Minibinder variants against the molybdopterin synthase sulfur carrier subunit

The target is the bacterial molybdopterin synthase sulfur carrier subunit.

Target sequence: MIKISVLFFAGAREIVGQNRLEIELPALTSIAELRGILMVRFPRLESLASRAAFAVNEIFALPDTLLAQNDEVAFLPAVSGG

Starting binder: MSEPERQFDMEFLRLGLEVFVEYLREKGYTVEEIKAKVRGAVGILKRIFGRLPDSDVEQVVEEVAEEVN

Predicted complex (target, then binder):
Amino acid sequence: MIKISVLFFAGAREIVGQNRLEIELPALTSIAELRGILMVRFPRLESLASRAAFAVNEIFALPDTLLAQNDEVAFLPAVSGG
Amino acid sequence: MSEPERQFDMEFLRLGLEVFVEYLREKGYTVEEIKAKVRGAVGILKRIFGRLPDSDVEQVVEEVAEEVN
């Protein structure tokens, strides 16, 4: 198991109820798998999470990017202002 | 790709970058550091938004970087 931190912004922060969440994951979990885990855990995130970008340690991540112990993951939802 | 799909992808890219700028601002980076990080992301963003022409990704990245204050 690895432990990561996920940071939430804008409407995602309101849905999750906090700006930061620590999650324990199996080793070799990908960003694509994390996206699915978040959608299951927070059903109200589904629309945001399905199209959100992610950054791992301040670098944009690909869907197959693997997570490591103590990674900081920013959940970057596309929020329409208009 | 259709023009509506292209416009949607462009808007999605822009909004995601704007949230990324705010994330970096909360970390305490300077304006110049944020601009550099946004511009430095162009290569990976071309891969993430692979349906967009490279020139469109480059344009959005530069516009967002220039708007950082």

None of these binders has been made or assayed; all structures and effects on binding are computed predictions.

The first round is Phe12Thr, in the binder's first helix, where the ring rests against target Arg51 and Ala78. The variant is predicted to bind much worse than the starting design, our baseline. No reliable pose emerges, but a small polar threonine probably covers this patch poorly.

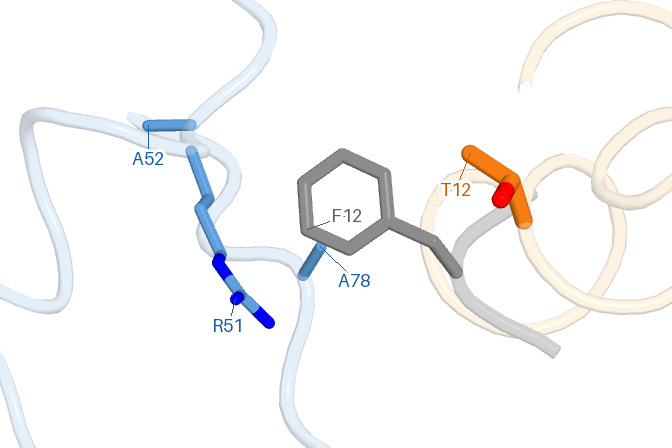
Phe12Thr, with the old side chain gray, the new one orange, and target Arg51, Ala52 and Ala78 blue. These views use one predicted model apiece and draw its polar contacts as dashes; the text goes by what most predictions agree on, which may be fewer bonds.

Val19Ser changes a first-helix residue that sits against target Phe9 and Leu76. Predicted binding is far worse, and the binder cannot be placed with confidence. A hydroxyl between those greasy side chains would likely give up water without finding a partner.

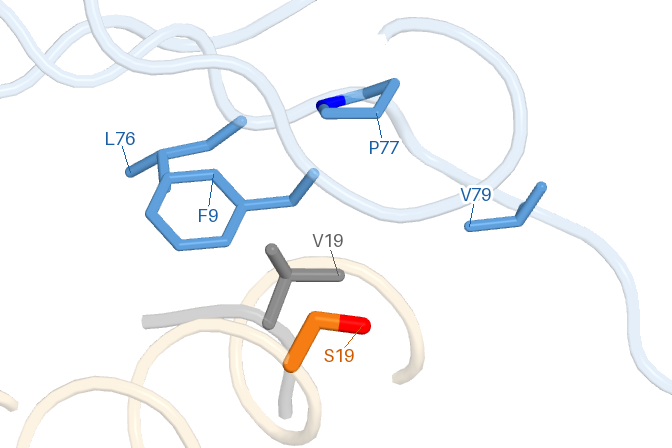
Val19Ser laid onto the baseline pose, with target Phe9, Leu76, Pro77 and Val79.

Glu26Tyr/Ala41Leu replaces a glutamate salt-bridged to target Arg13 and a second-helix alanine touching target Phe60. The pair is predicted to bind much worse and gives no trustworthy complex. Lost charge pairing or crowding at Phe60 could be responsible; this round cannot separate them.

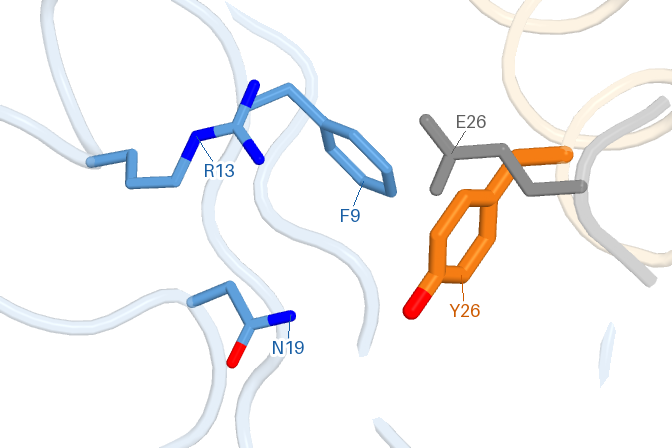
Glu26Tyr near target Phe9, Arg13 and Asn19.

In Tyr29Asn/Ile48Trp, the original loop tyrosine leans on and hydrogen-bonds to target Glu58, while the second-helix isoleucine only grazes target Phe60, Ala61 and Leu62. Binding is predicted to be far worse. Asn29 keeps the hydrogen bond and Trp48 reaches target Leu62 and Pro63, but binder Leu15, Leu17 and Val19 lose target Val79, Phe60 and Phe9, respectively. Together the mutations may shift the first helix out of its seat.

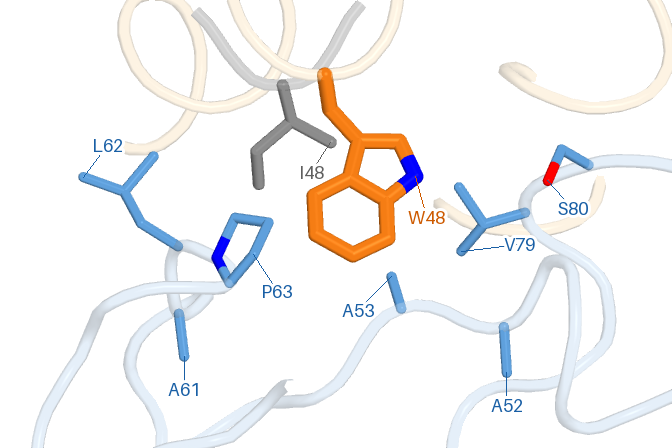
Ile48Trp with target residues including Ala61, Leu62 and Pro63.

Leu17Phe/Ile48Leu alters the same isoleucine along with a first-helix leucine that contacts target Phe60. This variant is predicted to bind much worse. Its placement is uncertain, so crowding of Phe60 by the added ring is only a guess.

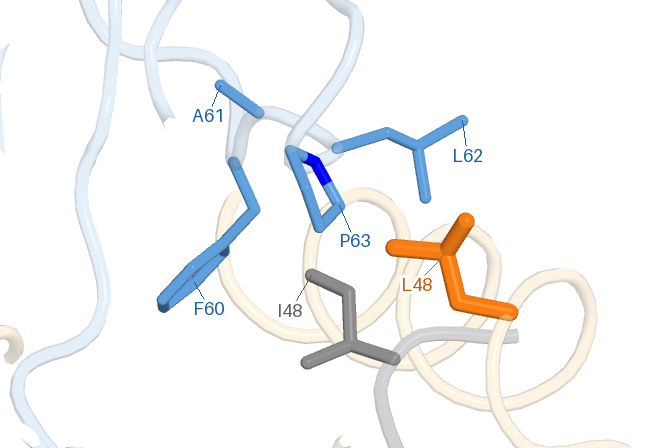
Ile48Leu laid onto the baseline pose, with target Phe60, Ala61, Leu62 and Pro63.

Arg47Leu swaps out a second-helix arginine lying against target Leu62. The prediction is much worse binding, with no dependable pose. Leucine would seem a natural partner for Leu62, so the contacts do not explain this result.

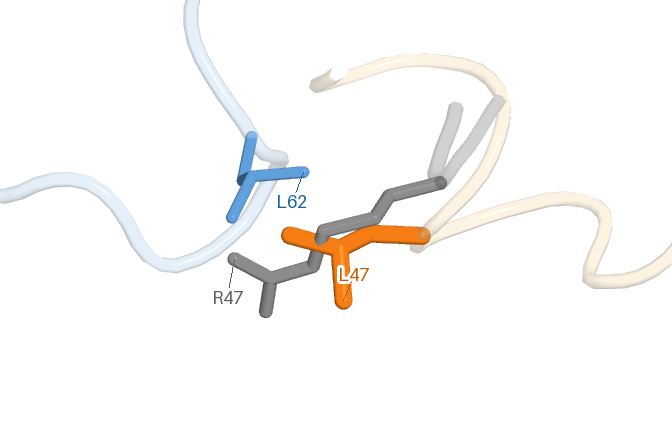
Arg47Leu superimposed on the baseline pose, beside target Leu62.

Phe8Gln removes a ring early in the first helix that touches target Arg51. The variant is predicted to bind far better and becomes the baseline, so later rounds all carry Gln8. The glutamine makes no persistent target contact. Perhaps a polar, helix-friendly residue suits this edge better than a bulky aromatic, though no new contact accounts for the gain.

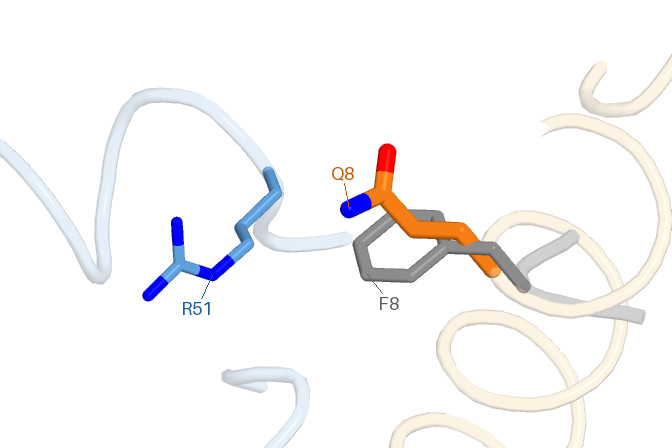
Phe8Gln beside target Arg51.

Phe12Asn/Leu45Trp changes the ring on target Arg51 and Ala78 together with a second-helix leucine on target Phe60. Modelled binding is far worse than for the new baseline, and no convincing pose is found. Asparagine may repeat threonine's polarity problem at position 12, and tryptophan may be too large beside Phe60.

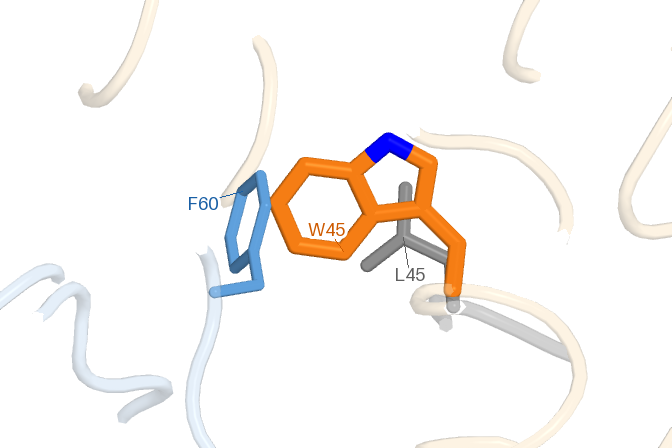
Leu45Trp laid onto the baseline pose, next to target Phe60.

Ala41Gly/Ile48Leu involves two residues that both touch target Phe60 in the current baseline. It is predicted to bind about as well, and the baseline stays. Gly41 hardly reaches the ring, while Leu48 settles against target Leu62. The changes may be harmless or may offset each other, and the tolerance of Leu48 here casts some suspicion on Leu17Phe in the earlier pair.

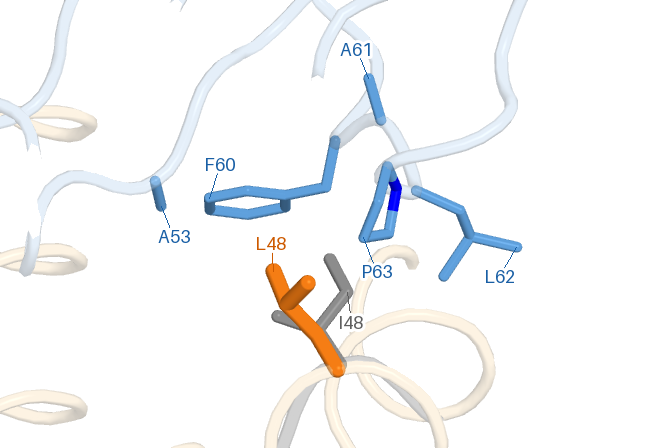
Ile48Leu among target Ala53, Phe60, Ala61, Leu62 and Pro63.

Ala41Leu, now on its own, enlarges the alanine facing target Phe60. It is predicted to bind much worse, without a reliable pose. There is probably room for only a small side chain here, which could suffice to explain the Glu26Tyr/Ala41Leu result.

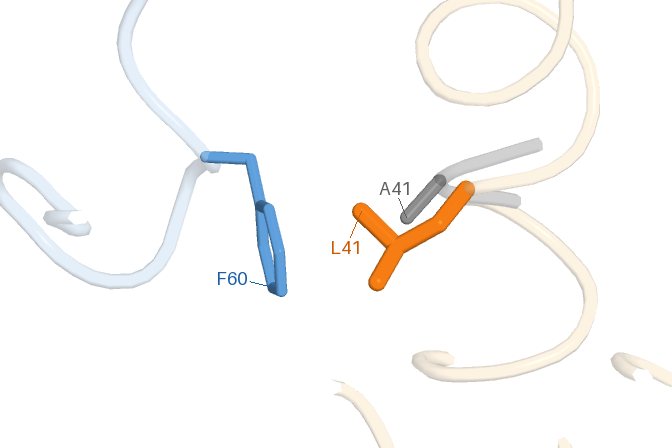
Ala41Leu beside target Phe60.

Tyr23Trp/Glu26Asp returns to the first helix. The tyrosine nestles among target Leu7, Phe9, Glu58 and Ala74 and hydrogen-bonds to Glu72; the glutamate touches target Phe9 and pairs with Arg13. Predicted binding comes out far worse. Trp23 fills much the same site and reaches target Ala55 but lacks the hydrogen bond, and Asp26 holds no steady contact. Binder Leu24 and Lys27 come to rest on target Glu58, while binder Phe20 loses target Leu76, suggesting a disturbed fit along the helix.

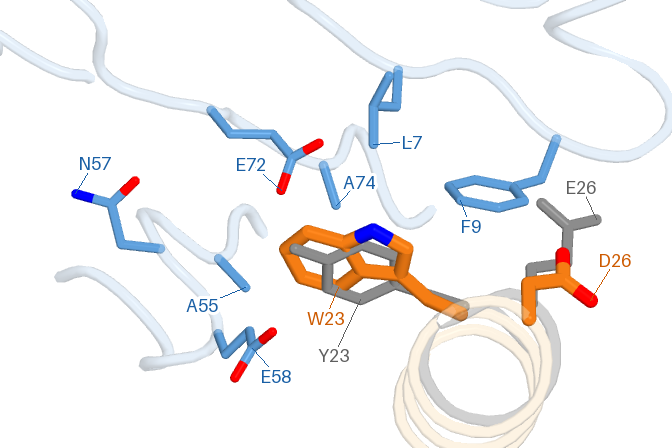
Tyr23Trp/Glu26Asp with target residues including Leu7, Phe9, Ala55, Glu58 and Glu72.

Tyr23Ile puts a branched aliphatic in place of that ring and its hydrogen bond to target Glu72. The variant is predicted to bind much worse. Ile23 reaches only target Phe9, binder Phe20 again leaves target Leu76, and binder Glu26 loses its salt bridge. Binder Asp9 now pairs with target Arg51, and binder Leu24 and Lys27 lean on target Glu58, but these apparently cannot make up for an underfilled site.

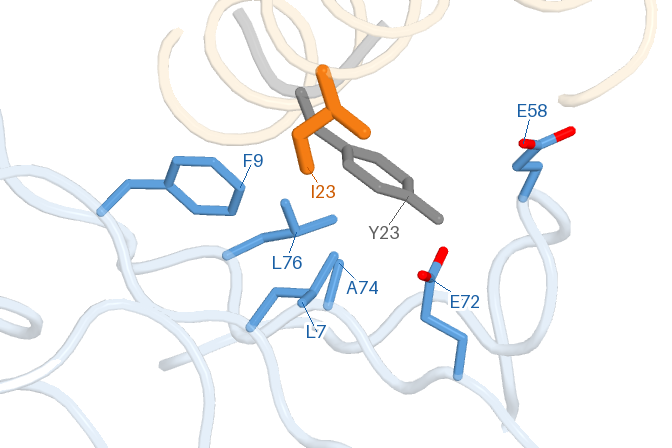
Tyr23Ile among target Leu7, Phe9, Glu58, Glu72, Ala74 and Leu76.

Lys27Met neutralizes a lysine at the end of the first helix that forms salt bridges with target Glu58 and Glu72. Much worse binding is predicted. Methionine only brushes the two acids, and binder Ile48 slips off target Phe60. Since the side chains are similar in length, the positive charge is probably what matters.

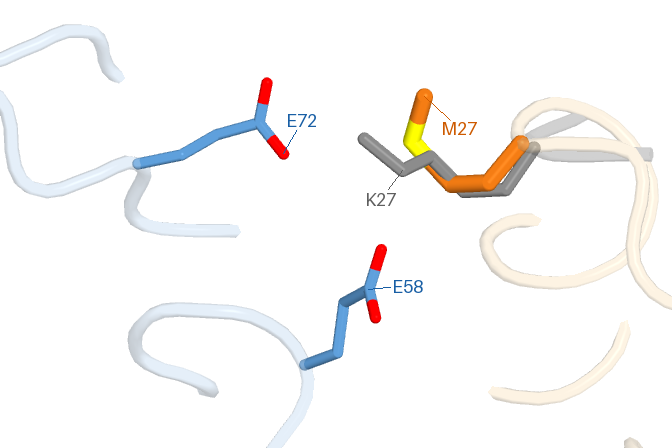
Lys27Met with target Glu58 and Glu72.

Arg47Lys/Ile48Asn changes neighbours that rest on target Leu62 and Phe60, respectively. Together they are predicted to bind far worse. Both new residues touch Leu62, and Asn48 hydrogen-bonds to the backbone of target Ala61, but binder Lys37 loses its salt bridge to target Glu58. The new bond may not repay that loss and the cost of partly burying an amide, though neither mutation can be singled out.

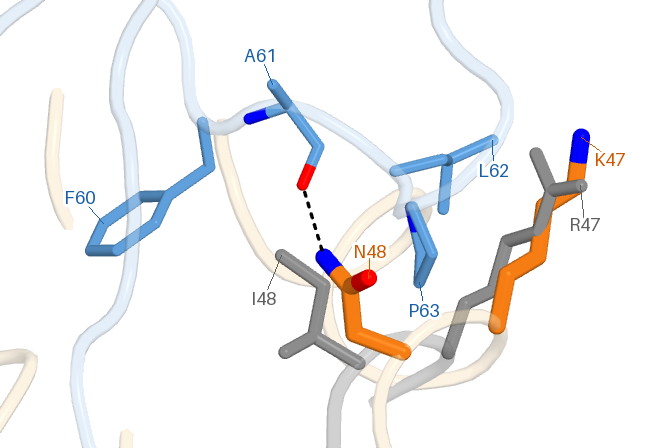
Arg47Lys/Ile48Asn alongside target Phe60, Ala61, Leu62 and Pro63.

Tyr23Val revisits the tyrosine that spans target Leu7, Phe9, Glu58 and Ala74 and bonds to Glu72. It is predicted to bind much worse. Like isoleucine, valine keeps only Phe9, and the same new contacts appear at binder Asp9, Leu24 and Lys27. Hydrophobicity alone seems insufficient without tyrosine's reach and hydroxyl.

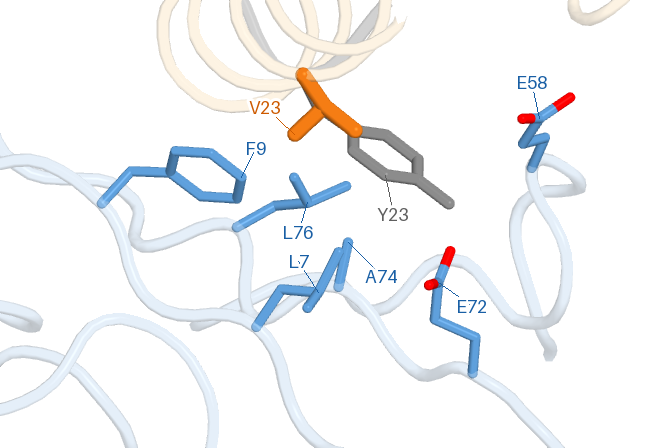
Tyr23Val among target Leu7, Phe9, Glu58, Glu72, Ala74 and Leu76.

Glu26Asp alone shortens the acid that touches target Phe9 and pairs with Arg13. Predicted binding is essentially unchanged, and the mutation is not kept. Asp26 loses the salt bridge and only skims Phe9, which binder Glu22 now contacts. The bridge thus looks dispensable, pointing to Tyr23Trp as the main liability in the earlier pair.

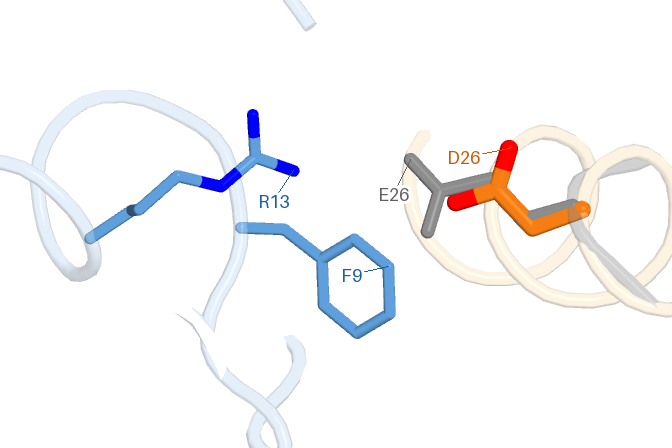
Glu26Asp near target Phe9 and Arg13.

Phe12Val/Gly16Ile trims the ring on target Arg51 and Ala78 and, one helical turn along, adds a side chain where glycine scarcely meets target Leu76, Pro77 and Ala78. The pair is predicted to bind better and becomes the baseline. Val12 retains both of the ring's partners, and Ile16 reaches target Ala52, Ala53, Phe60 and Ala78, although binder Phe20 loses target Ala55 and binder Ile48 loses target Phe60. Isoleucine plausibly fills a hydrophobic gap while valine keeps position 12 nonpolar, but the credit belongs to the pair.

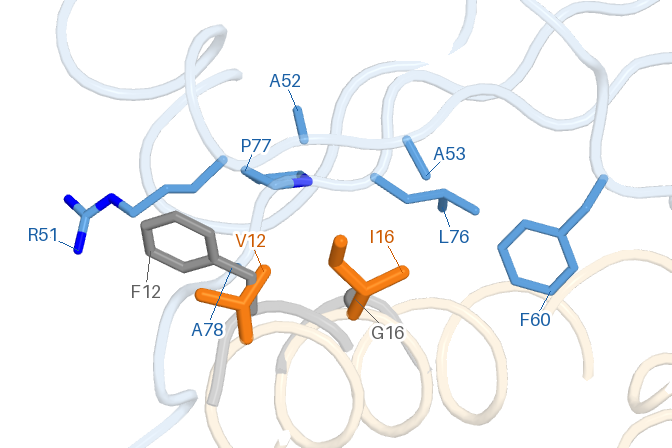
Phe12Val/Gly16Ile with target residues including Arg51, Ala52, Ala53, Phe60 and Ala78.

The best design of the series is Phe8Gln/Phe12Val/Gly16Ile, which has a confidently modelled interface and is predicted to bind far better than the start.

Final binder: MSEPERQQDMEVLRLILEVFVEYLREKGYTVEEIKAKVRGAVGILKRIFGRLPDSDVEQVVEEVAEEVN

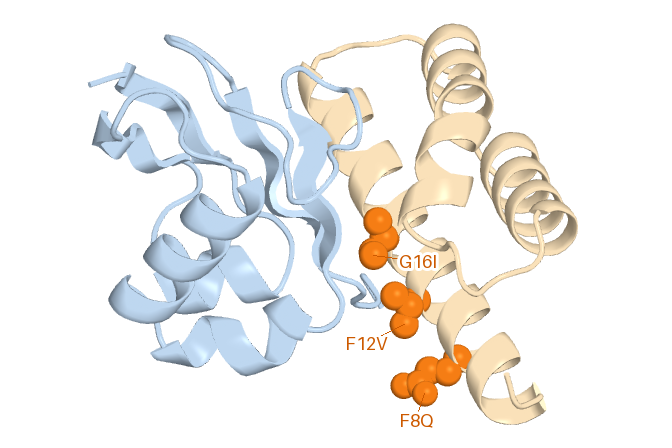
The final complex, with the target pale blue, the binder pale orange and the Phe8Gln/Phe12Val/Gly16Ile side chains as orange spheres.

Against this target, the predictions favor a nonpolar face on the binder's first helix. Val12, Leu15 and Ile16 gather around target Ala78, while binder Val19 and Phe20 cover target Leu76 and reach Phe9 and Phe60, respectively. Binder Leu17, Ala41, Ile44 and Leu45 also surround target Phe60, with position 41 best kept small. Beside this core, the models favor tyrosine at 23 for its fit and hydrogen bond, and lysine at 27 facing the acidic patch of target Glu58 and Glu72, with binder Tyr29 and Lys37 also engaging Glu58. At the binder's edges, they prefer glutamine to phenylalanine at 8 and arginine to leucine at 47, and accept either acid at 26.

The predictions argue against polar residues at binder positions 12 and 19, bulk at 41, larger or smaller substitutes for Tyr23, and removing the charge at 27. Large aromatics at 17, 45 and 48 also look risky, though they appear only in combination with other mutations.